# Reading a nanobody interface on CheW, one change at a time

## The target and its site

The target is CheW, a chemotaxis protein from Betaproteobacteria; the stretch shown may be one domain of it. CheW is an adaptor that helps link chemoreceptors to the kinase CheA in bacterial signalling.

Target sequence: MEAGKHLVKLRDFSTQLAERLKAAPQTAAEPTRLAVRIGAENYLLAMEQAGEIVSVPDIAPVPWTKPWYRGLANVRGRLVGVIDLMQLSGRPPLAADQASQMLVLGEALKVNAAILVTRAFGLRNLKDLEPVGRNGEGAPSWEAGRFRDLNGTVLTELDLGRLVTAEAFASIGI

The binder is a nanobody, a single antibody domain that reaches its target mainly through three loops, CDR1, CDR2 and CDR3. Numbering runs sequentially along each chain shown, so it does not follow an antibody scheme.

Starting binder sequence: QVQLVETGGGLVQPGGSLRLSCTASGFISSIEFMTWYRQAPGKQRELVAVIKTSSGDTNYTDSVRGRFTISRDNTKNMVYLQMNSLKPEDTAVYYCNVILNPSWGQGTQVTVSS

This is the structural model for those sequences.
């Protein structure tokens, strides 16, 4: 799947997934993950935790918020809080040319937020991924296992449920 | 999680004033910011005003600065929007919310018309 400003590519991707689930119901028991790039890092997201990927609209800053809370963006009439996950994770801020899209979090997470992403680039089935060792350092609680895909790409499983319940995420003000 | 109820809207002539109220209920002990938004017919919802609960500091969108005042009752779970010098372009449904809360109240209609 190509990343870009057009919602059509992600929608087509999700449509293909939905059609495969209808044709082979037992594959619904095998978790499929959305692969996204955020800056220099690759992540795997559970499909039920992901909402949609959209181009980043204008962001209205909210004063007295931490830098990782970029402000409010309008997605088809809904205002969502825009998150720089790299900064929240204690890493350098995501550069503007690496933040052309954002992933609106799934409604099941009960948080009105979106994460800046560089691009979505595919689906992965966990059966096709080889677990690899951890980095072993003070990784944030929302970074779960690490995997290698069939192309040799290393991806980190991002648990959005752990993200939205993390103490750091709940503390937006400076 | 947090439930919002907006009141105080109504019909007013240009140059008039209204005071909107917002009652927040539910789990609110960690609320850092309270905000007012508005949505005019056919337009997207926009931020109007914000108050930081710990400091009382406020900010506003440019089109209302100097005319609208957001305030909070420290003894109640209430936030207010005092709207002065109202203009027809202020006509909208007004909503309050807290940052990251996915649930919206019904809003309160403000209509500025002669």

The site on CheW is mostly loop, with some strand and helix. It offers greasy and aromatic side chains (P63, W64, Y69, L72, L79, V111, F169, I172) beside exposed backbone at N74, N112, I172, G173 and I174. A good partner therefore has to fill greasy surface and also satisfy polar backbone. In the starting model, CDR1 sits near S171 to G173, CDR2 near P63 and W64, and CDR3 near Y69, V111, F169 and I172.

All the structures and rankings here come from computation, and no experiment stands behind them. Each round compares a changed binder with the baseline, the best design so far.

## I28→L

Q: I28 lies in CDR1 of the binder. What happens when this isoleucine becomes leucine, a greasy side chain of the same size?

A: Predicted affinity is essentially unchanged, and the baseline stays as it is. Neither I28 nor L28 makes a lasting contact with CheW in the models. Swapping one greasy residue for its isomer away from the interface probably gives the target little to notice.

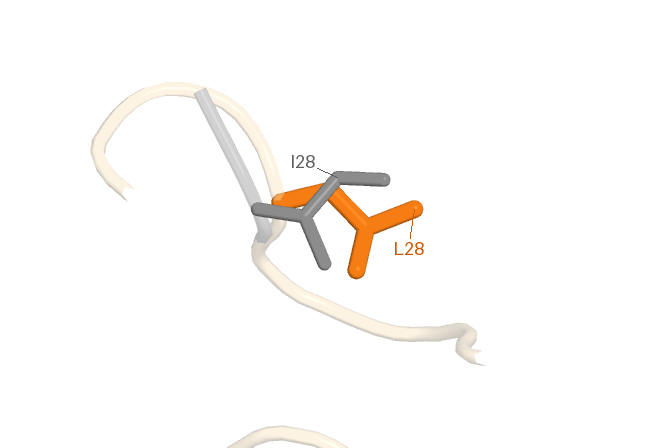
Close-up of I28→L, with the old side chain in gray and the new one in orange; no target residue, which would be blue, is close enough to be drawn. Each close-up shows one of several predicted models, with close polar atoms joined by dashes; the text counts only contacts that most of the models share.

## D57→F

Q: D57 sits in CDR2. How does the binder fare when this small, negatively charged side chain becomes a large aromatic one?

A: The changed design is expected to be a much weaker binder, so D57 stays. In the baseline, D57 rests against the target's W64. With F57 the model can no longer place the binder with confidence, so there are no new contacts to interpret. The change removes a charge and adds bulk together, and this round cannot say which matters more.

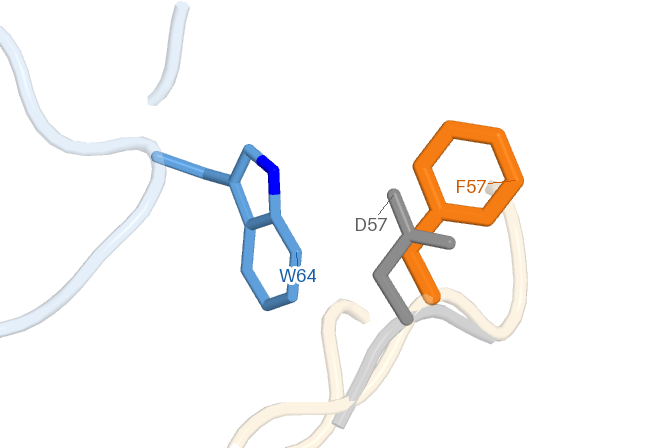
Close-up of D57→F, with the target's W64 drawn.

## T58→S with N59→G

Q: Two neighbours in CDR2 change together: T58 becomes the slightly smaller serine, and N59 becomes glycine, which has no side chain. Is the pair an improvement?

A: Yes, the pair is superior by the score, and both changes enter the baseline. Contacts actually shrink. N59 lies against P63 and W64 of the target, while G59 only grazes them; residue 58 touches W64 lightly before and after, and the binder's K52 lets go of W64. Removing bulk may let the loop settle better, but the pair does not show which change helps.

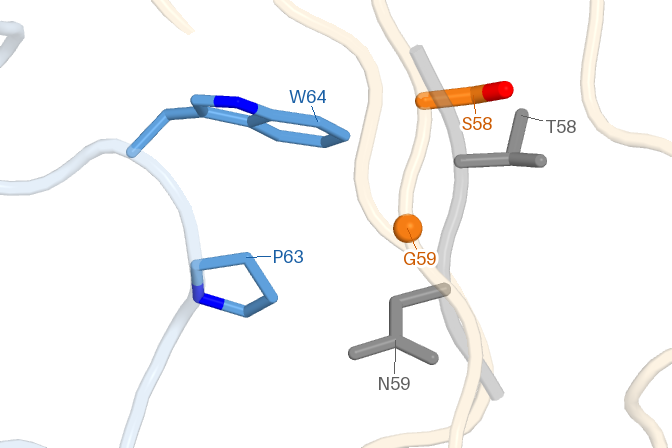
Close-up of T58→S and N59→G, with the target's P63 and W64 drawn.

## S58→N with N101→T

Q: S58 in CDR2 becomes the larger asparagine, while N101 in CDR3 becomes threonine. Does the combination bind better or worse in the model?

A: It is far less likely to bind, by the model, and neither change is kept. Both baseline residues have only marginal contact, S58 with W64 and N101 with N112 of the target. The changed design has no trustworthy placement, so the contacts do not explain the size of the drop or assign it to either change.

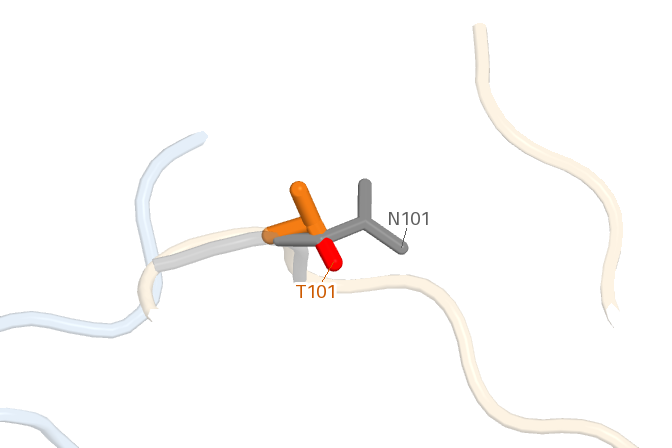
Close-up of N101→T, with no target residue close enough to be drawn.

## S58→T with L100→F

Q: S58 returns to threonine, and L100 in CDR3 becomes phenylalanine, trading a branched greasy side chain for an aromatic ring. What does the pair do?

A: Predicted binding is stronger, and T58 and F100 both join the baseline. L100 packs against V111, F169 and I172 of CheW; F100 keeps all three and adds Y69, I83 and A113. The backbone pairing between residue 100 and N112 survives. T58 still only skims W64. A larger ring plausibly fills more of this greasy pocket, though the two changes are not separated here.

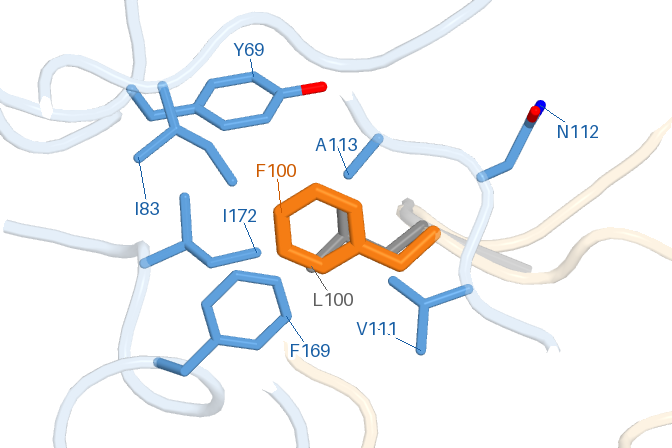
Close-up of L100→F, with the target's Y69, I83, V111, N112, A113, F169 and I172 drawn.

## G59→I

Q: G59 in CDR2 gains a bulky, greasy side chain. Can the loop make use of it?

A: Not according to the prediction: the design is far inferior by the score, and G59 remains. I59 does pack on the target's P63, and the binder's F33 picks up V62. In exchange, E32 loses its packing on I172 and V50 loses P63. The likely reason is size, with the new side chain gaining its own contact at its neighbours' expense.

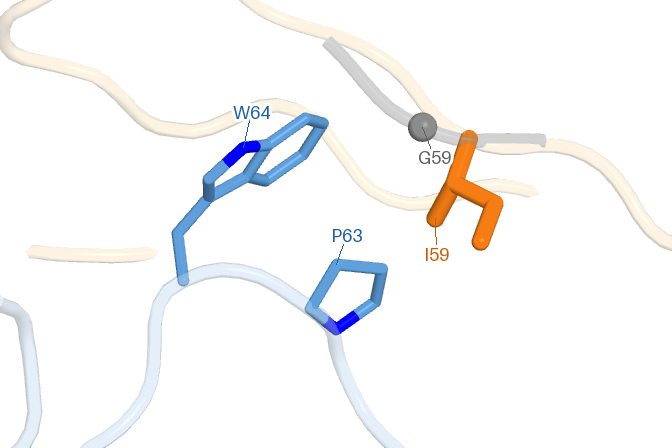
Close-up of G59→I, with the target's P63 and W64 drawn.

## M34→V

Q: M34 is in CDR1. What follows when this long, flexible side chain becomes the shorter valine?

A: Predicted affinity decreases, and M34 is retained. Neither residue has a stable contact with CheW, so the interface does not explain the loss. An indirect effect, through the way the binder supports its own loop, is possible but not shown.

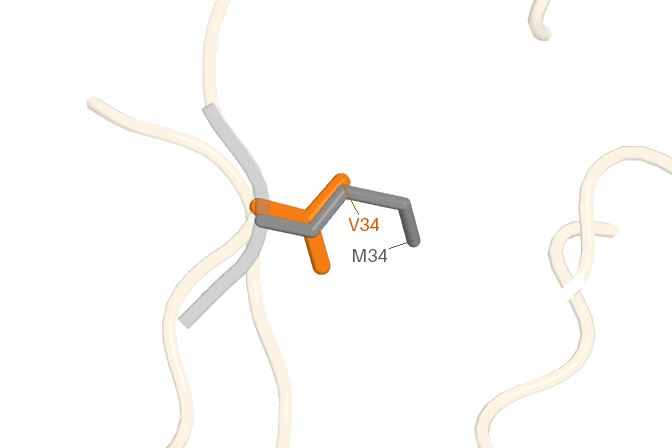
Close-up of M34→V, with no target residue close enough to be drawn.

## I99→F

Q: I99 neighbours F100 in CDR3. How does an aromatic ring perform here in place of isoleucine?

A: The changed design is expected to be a stronger binder, and F99 enters the baseline. I99 packs on Y69 and I172 of the target. F99 holds both and also reaches V62 and T65. Because this change is made alone, the predicted gain belongs to it, and the larger ring's extra greasy surface is a reasonable explanation.

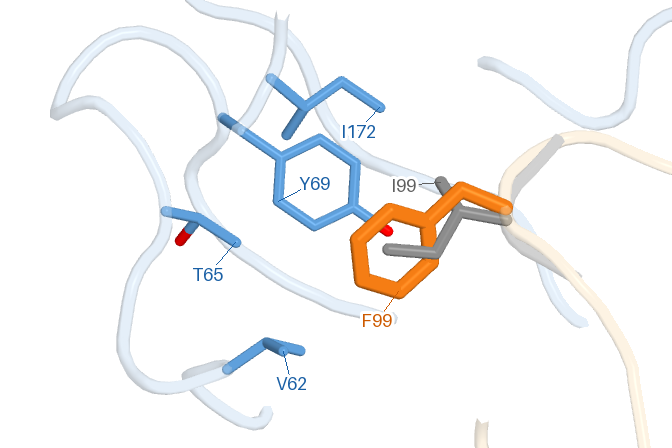
Close-up of I99→F, with the target's V62, T65, Y69 and I172 drawn.

## K52→P with T58→Q

Q: In CDR2, K52 becomes the rigid, uncharged proline and T58 becomes the longer glutamine. Does the loop keep its hold?

A: By the model, this pair is a far weaker binder, so K52 and T58 stay. K52 packs on G173 and its side chain hydrogen-bonds to the backbone of I174; P52 does neither. T58's backbone hydrogen bond to W64 also disappears, although D57's backbone forms one with W64 instead. Proline's side chain has no polar group to replace lysine's bond, but the share of each change is unknown.

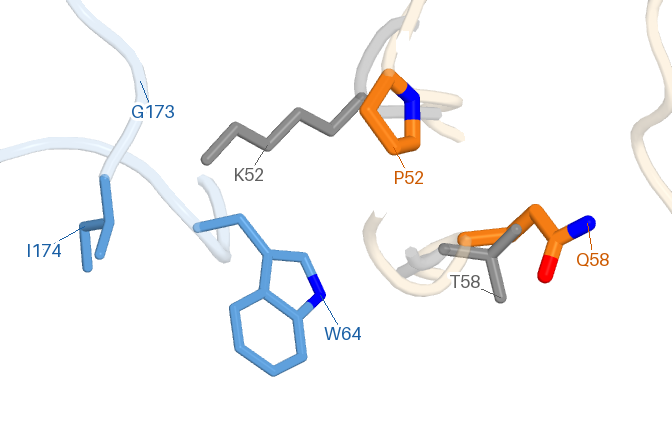
Close-up of K52→P and T58→Q, with the target's W64, G173 and I174 drawn.

## E32→S with F100→L

Q: E32 in CDR1 becomes the short, uncharged serine, while F100 in CDR3 goes back to leucine. What does the model expect?

A: Much weaker predicted binding, and the baseline stands. E32 packs on S171 and I172, and its side chain hydrogen-bonds to the backbone of I172 and G173. F100 fills a pocket lined by Y69, G81, I83, V111, A113, F169 and I172. With both altered, the binder's placement becomes uncertain. Serine may be too short to replace glutamate's bonds, but the loss cannot be divided between the two.

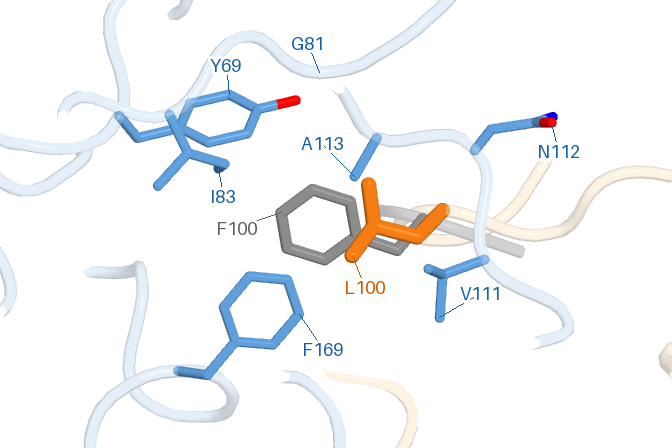
Close-up of F100→L, with the target's Y69, G81, I83, V111, N112, A113 and F169 drawn.

## T58→F with F100→I

Q: Here the aromatic ring moves, in effect: T58 in CDR2 becomes phenylalanine, and F100 in CDR3 becomes isoleucine. Does that suit the site?

A: The design drops far below the baseline in predicted affinity, and neither change is carried forward. At stake are T58's backbone hydrogen bond to W64 and F100's broad packing in the greasy pocket. The model offers no dependable pose for the changed pair. Isoleucine has less surface than phenylalanine to fill that pocket, which may contribute, but F58 could matter as much.

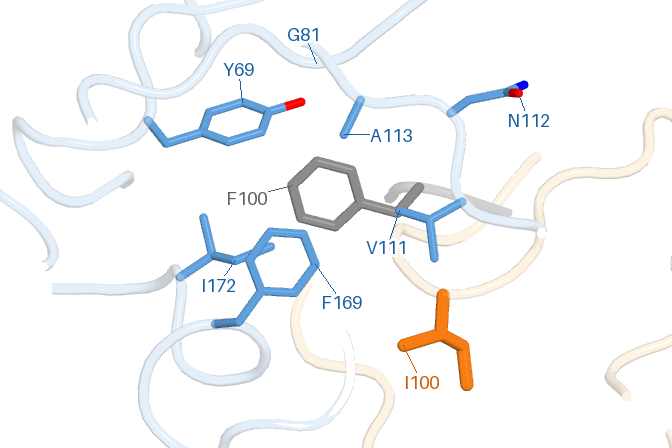
Close-up of F100→I, laid onto the earlier design's pose, with the target's Y69, G81, V111, N112, A113, F169 and I172 drawn.

## G59→N

Q: G59 becomes asparagine again, this time alone, with T58, F99 and F100 in place. What does the asparagine do?

A: It makes the design far less likely to bind, by the model, so glycine stays. N59 recovers packing on P63 and W64, and R45 gains L79. Yet F33 loses I172, V50 loses V62, and T58 loses its backbone hydrogen bond to W64. As with I59, added size seems to disturb the neighbours more than its own contact repays.

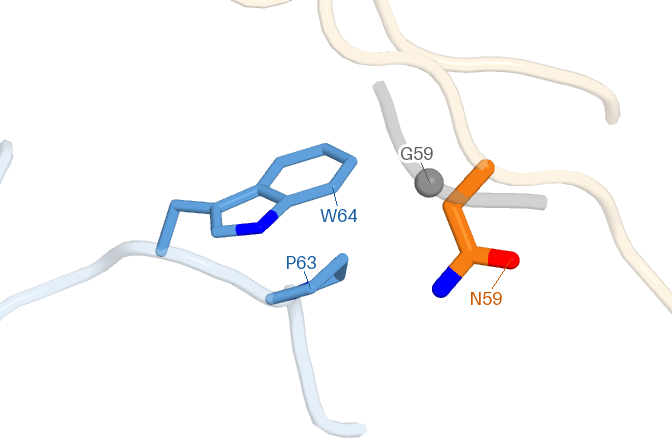
Close-up of G59→N, with the target's P63 and W64 drawn.

## T58→E with F100→H

Q: T58 takes on a negative charge as glutamate, and F100 becomes histidine, a smaller and more polar ring. Where does the pair land?

A: Level with the baseline, which is therefore left alone. E58 keeps the backbone hydrogen bond to W64. H100 keeps F169, I172 and the backbone pairing with N112, but gives up Y69, G81, I83, V111 and A113. Its side chain gains a hydrogen bond to the backbone of F169. That polar gain may offset the lost greasy packing, though E58 could also play a part.

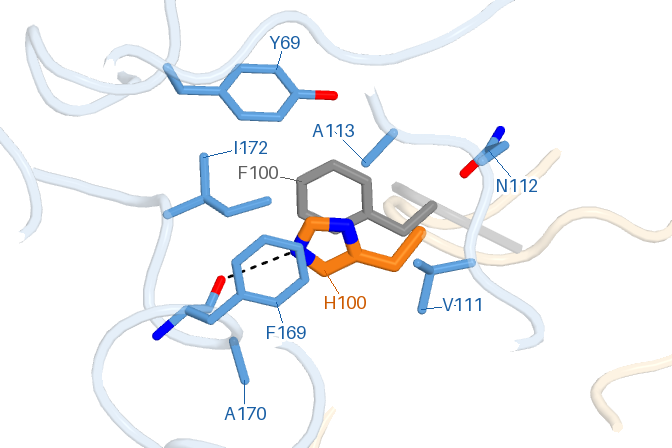
Close-up of F100→H, with the target's Y69, V111, N112, A113, F169, A170 and I172 drawn.

## V50→L with F100→R

Q: V50 in CDR2 grows to leucine, and F100 in CDR3 becomes the long, positively charged arginine. Is this a better match?

A: The pair is inferior by the score, and V50 and F100 stay. L50 keeps P63 but not V62. R100 holds V111, F169, I172 and the N112 pairing, but loses Y69, G81, I83 and A113. Elsewhere L47 gains V62 and N101 gains a backbone bond to N112, while F33, Y37 and F99 each lose a contact. A charged side chain is probably a poor filler for a greasy pocket, but V50→L may share the blame.

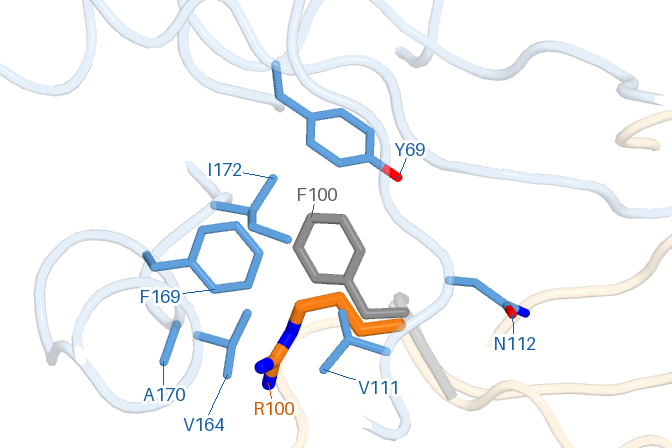
Close-up of F100→R, with the target's Y69, V111, N112, V164, F169, A170 and I172 drawn.

## F100→Y

Q: F100 becomes tyrosine, the same ring with a hydroxyl added. Does the extra polar group help or hinder?

A: It helps, in the prediction: affinity increases, and Y100 joins the baseline. The ring still packs on Y69, I83, V111, A113, F169 and I172, losing only G81, and the N112 pairing holds. The side chain now also hydrogen-bonds to the backbone of F169. F99 loses T65. With a single change, the gain can be credited to Y100, which appears to combine greasy packing with a polar bond.

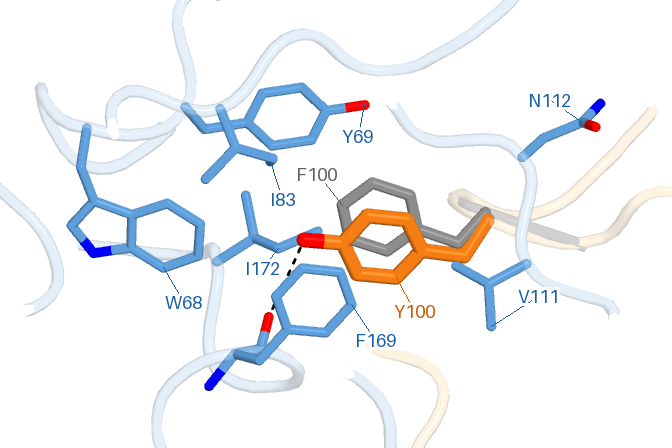
Close-up of F100→Y, with the target's W68, Y69, I83, V111, N112, F169 and I172 drawn.

## E32→D with F33→P

Q: In CDR1, E32 becomes aspartate, which keeps the charge but is shorter, and F33 becomes proline, which loses the aromatic ring. What becomes of the loop's grip?

A: Predicted binding is far weaker, and E32 and F33 are kept. E32's packing on S171 and its side-chain bonds to the backbone of I172 and G173 vanish with D32. F33 packs on W64, T65, I172 and G173; P33 has only a faint touch on G173. R45 also loses its backbone bond to N74, while F99 gains T65. Shorter reach and a missing ring both fit the result, but their shares cannot be separated.

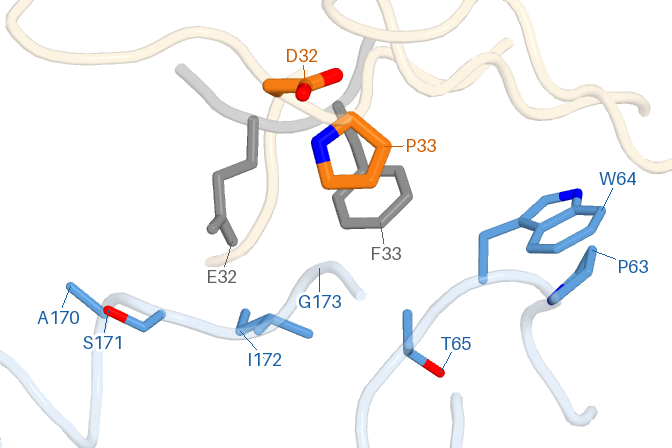
Close-up of E32→D and F33→P, with the target's P63, W64, T65, A170, S171, I172 and G173 drawn.

## The best design

The best design is the baseline after F100→Y. It differs from the start at three positions, N59→G, I99→F and L100→Y, with T58 back to its original threonine. It is expected to be a far stronger binder than the start, and its interface is modelled with confidence.

Best binder sequence: QVQLVETGGGLVQPGGSLRLSCTASGFISSIEFMTWYRQAPGKQRELVAVIKTSSGDTGYTDSVRGRFTISRDNTKNMVYLQMNSLKPEDTAVYYCNVFYNPSWGQGTQVTVSS

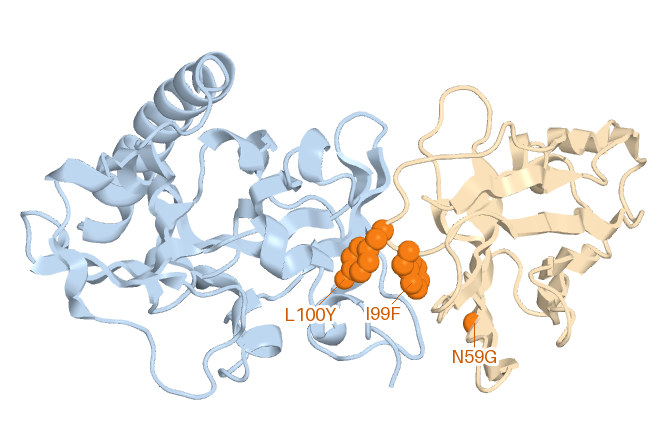
The whole complex, with the target in pale blue, the binder in pale orange, and the side chains that differ from the start as orange spheres.

## What this target wants from a binder

The predictions favor an aromatic CDR3 tip. Position 100 faces the pocket around Y69, V111, F169 and I172, and wants a ring that fills it, ideally with a polar group to reach the backbone of F169. Tyrosine does both. Leucine, isoleucine and arginine fare worse there, though always alongside a second change. At 99, phenylalanine is preferred to isoleucine.

In CDR2, position 59 favors glycine: asparagine and isoleucine each touch the target more, yet each is predicted to be far worse. This is the plainest warning against counting contacts alone. D57 is best kept over phenylalanine. Threonine suits 58, while bulkier asparagine, glutamine and phenylalanine appear only in failing pairs, so their own effect is unsettled. K52, with its bond to I174, also looks worth keeping, with the same doubt.

In CDR1, E32 has the length and polarity to reach the backbone of I172 and G173, and F33 supplies an aromatic surface beside W64. Changes at both weaken the prediction, but never in isolation. M34 matters without touching CheW, whereas I28 tolerates leucine.

Overall, the predictions favor aromatic rings over the greasy pocket, polar side chains long enough to reach exposed backbone, and no added bulk at position 59.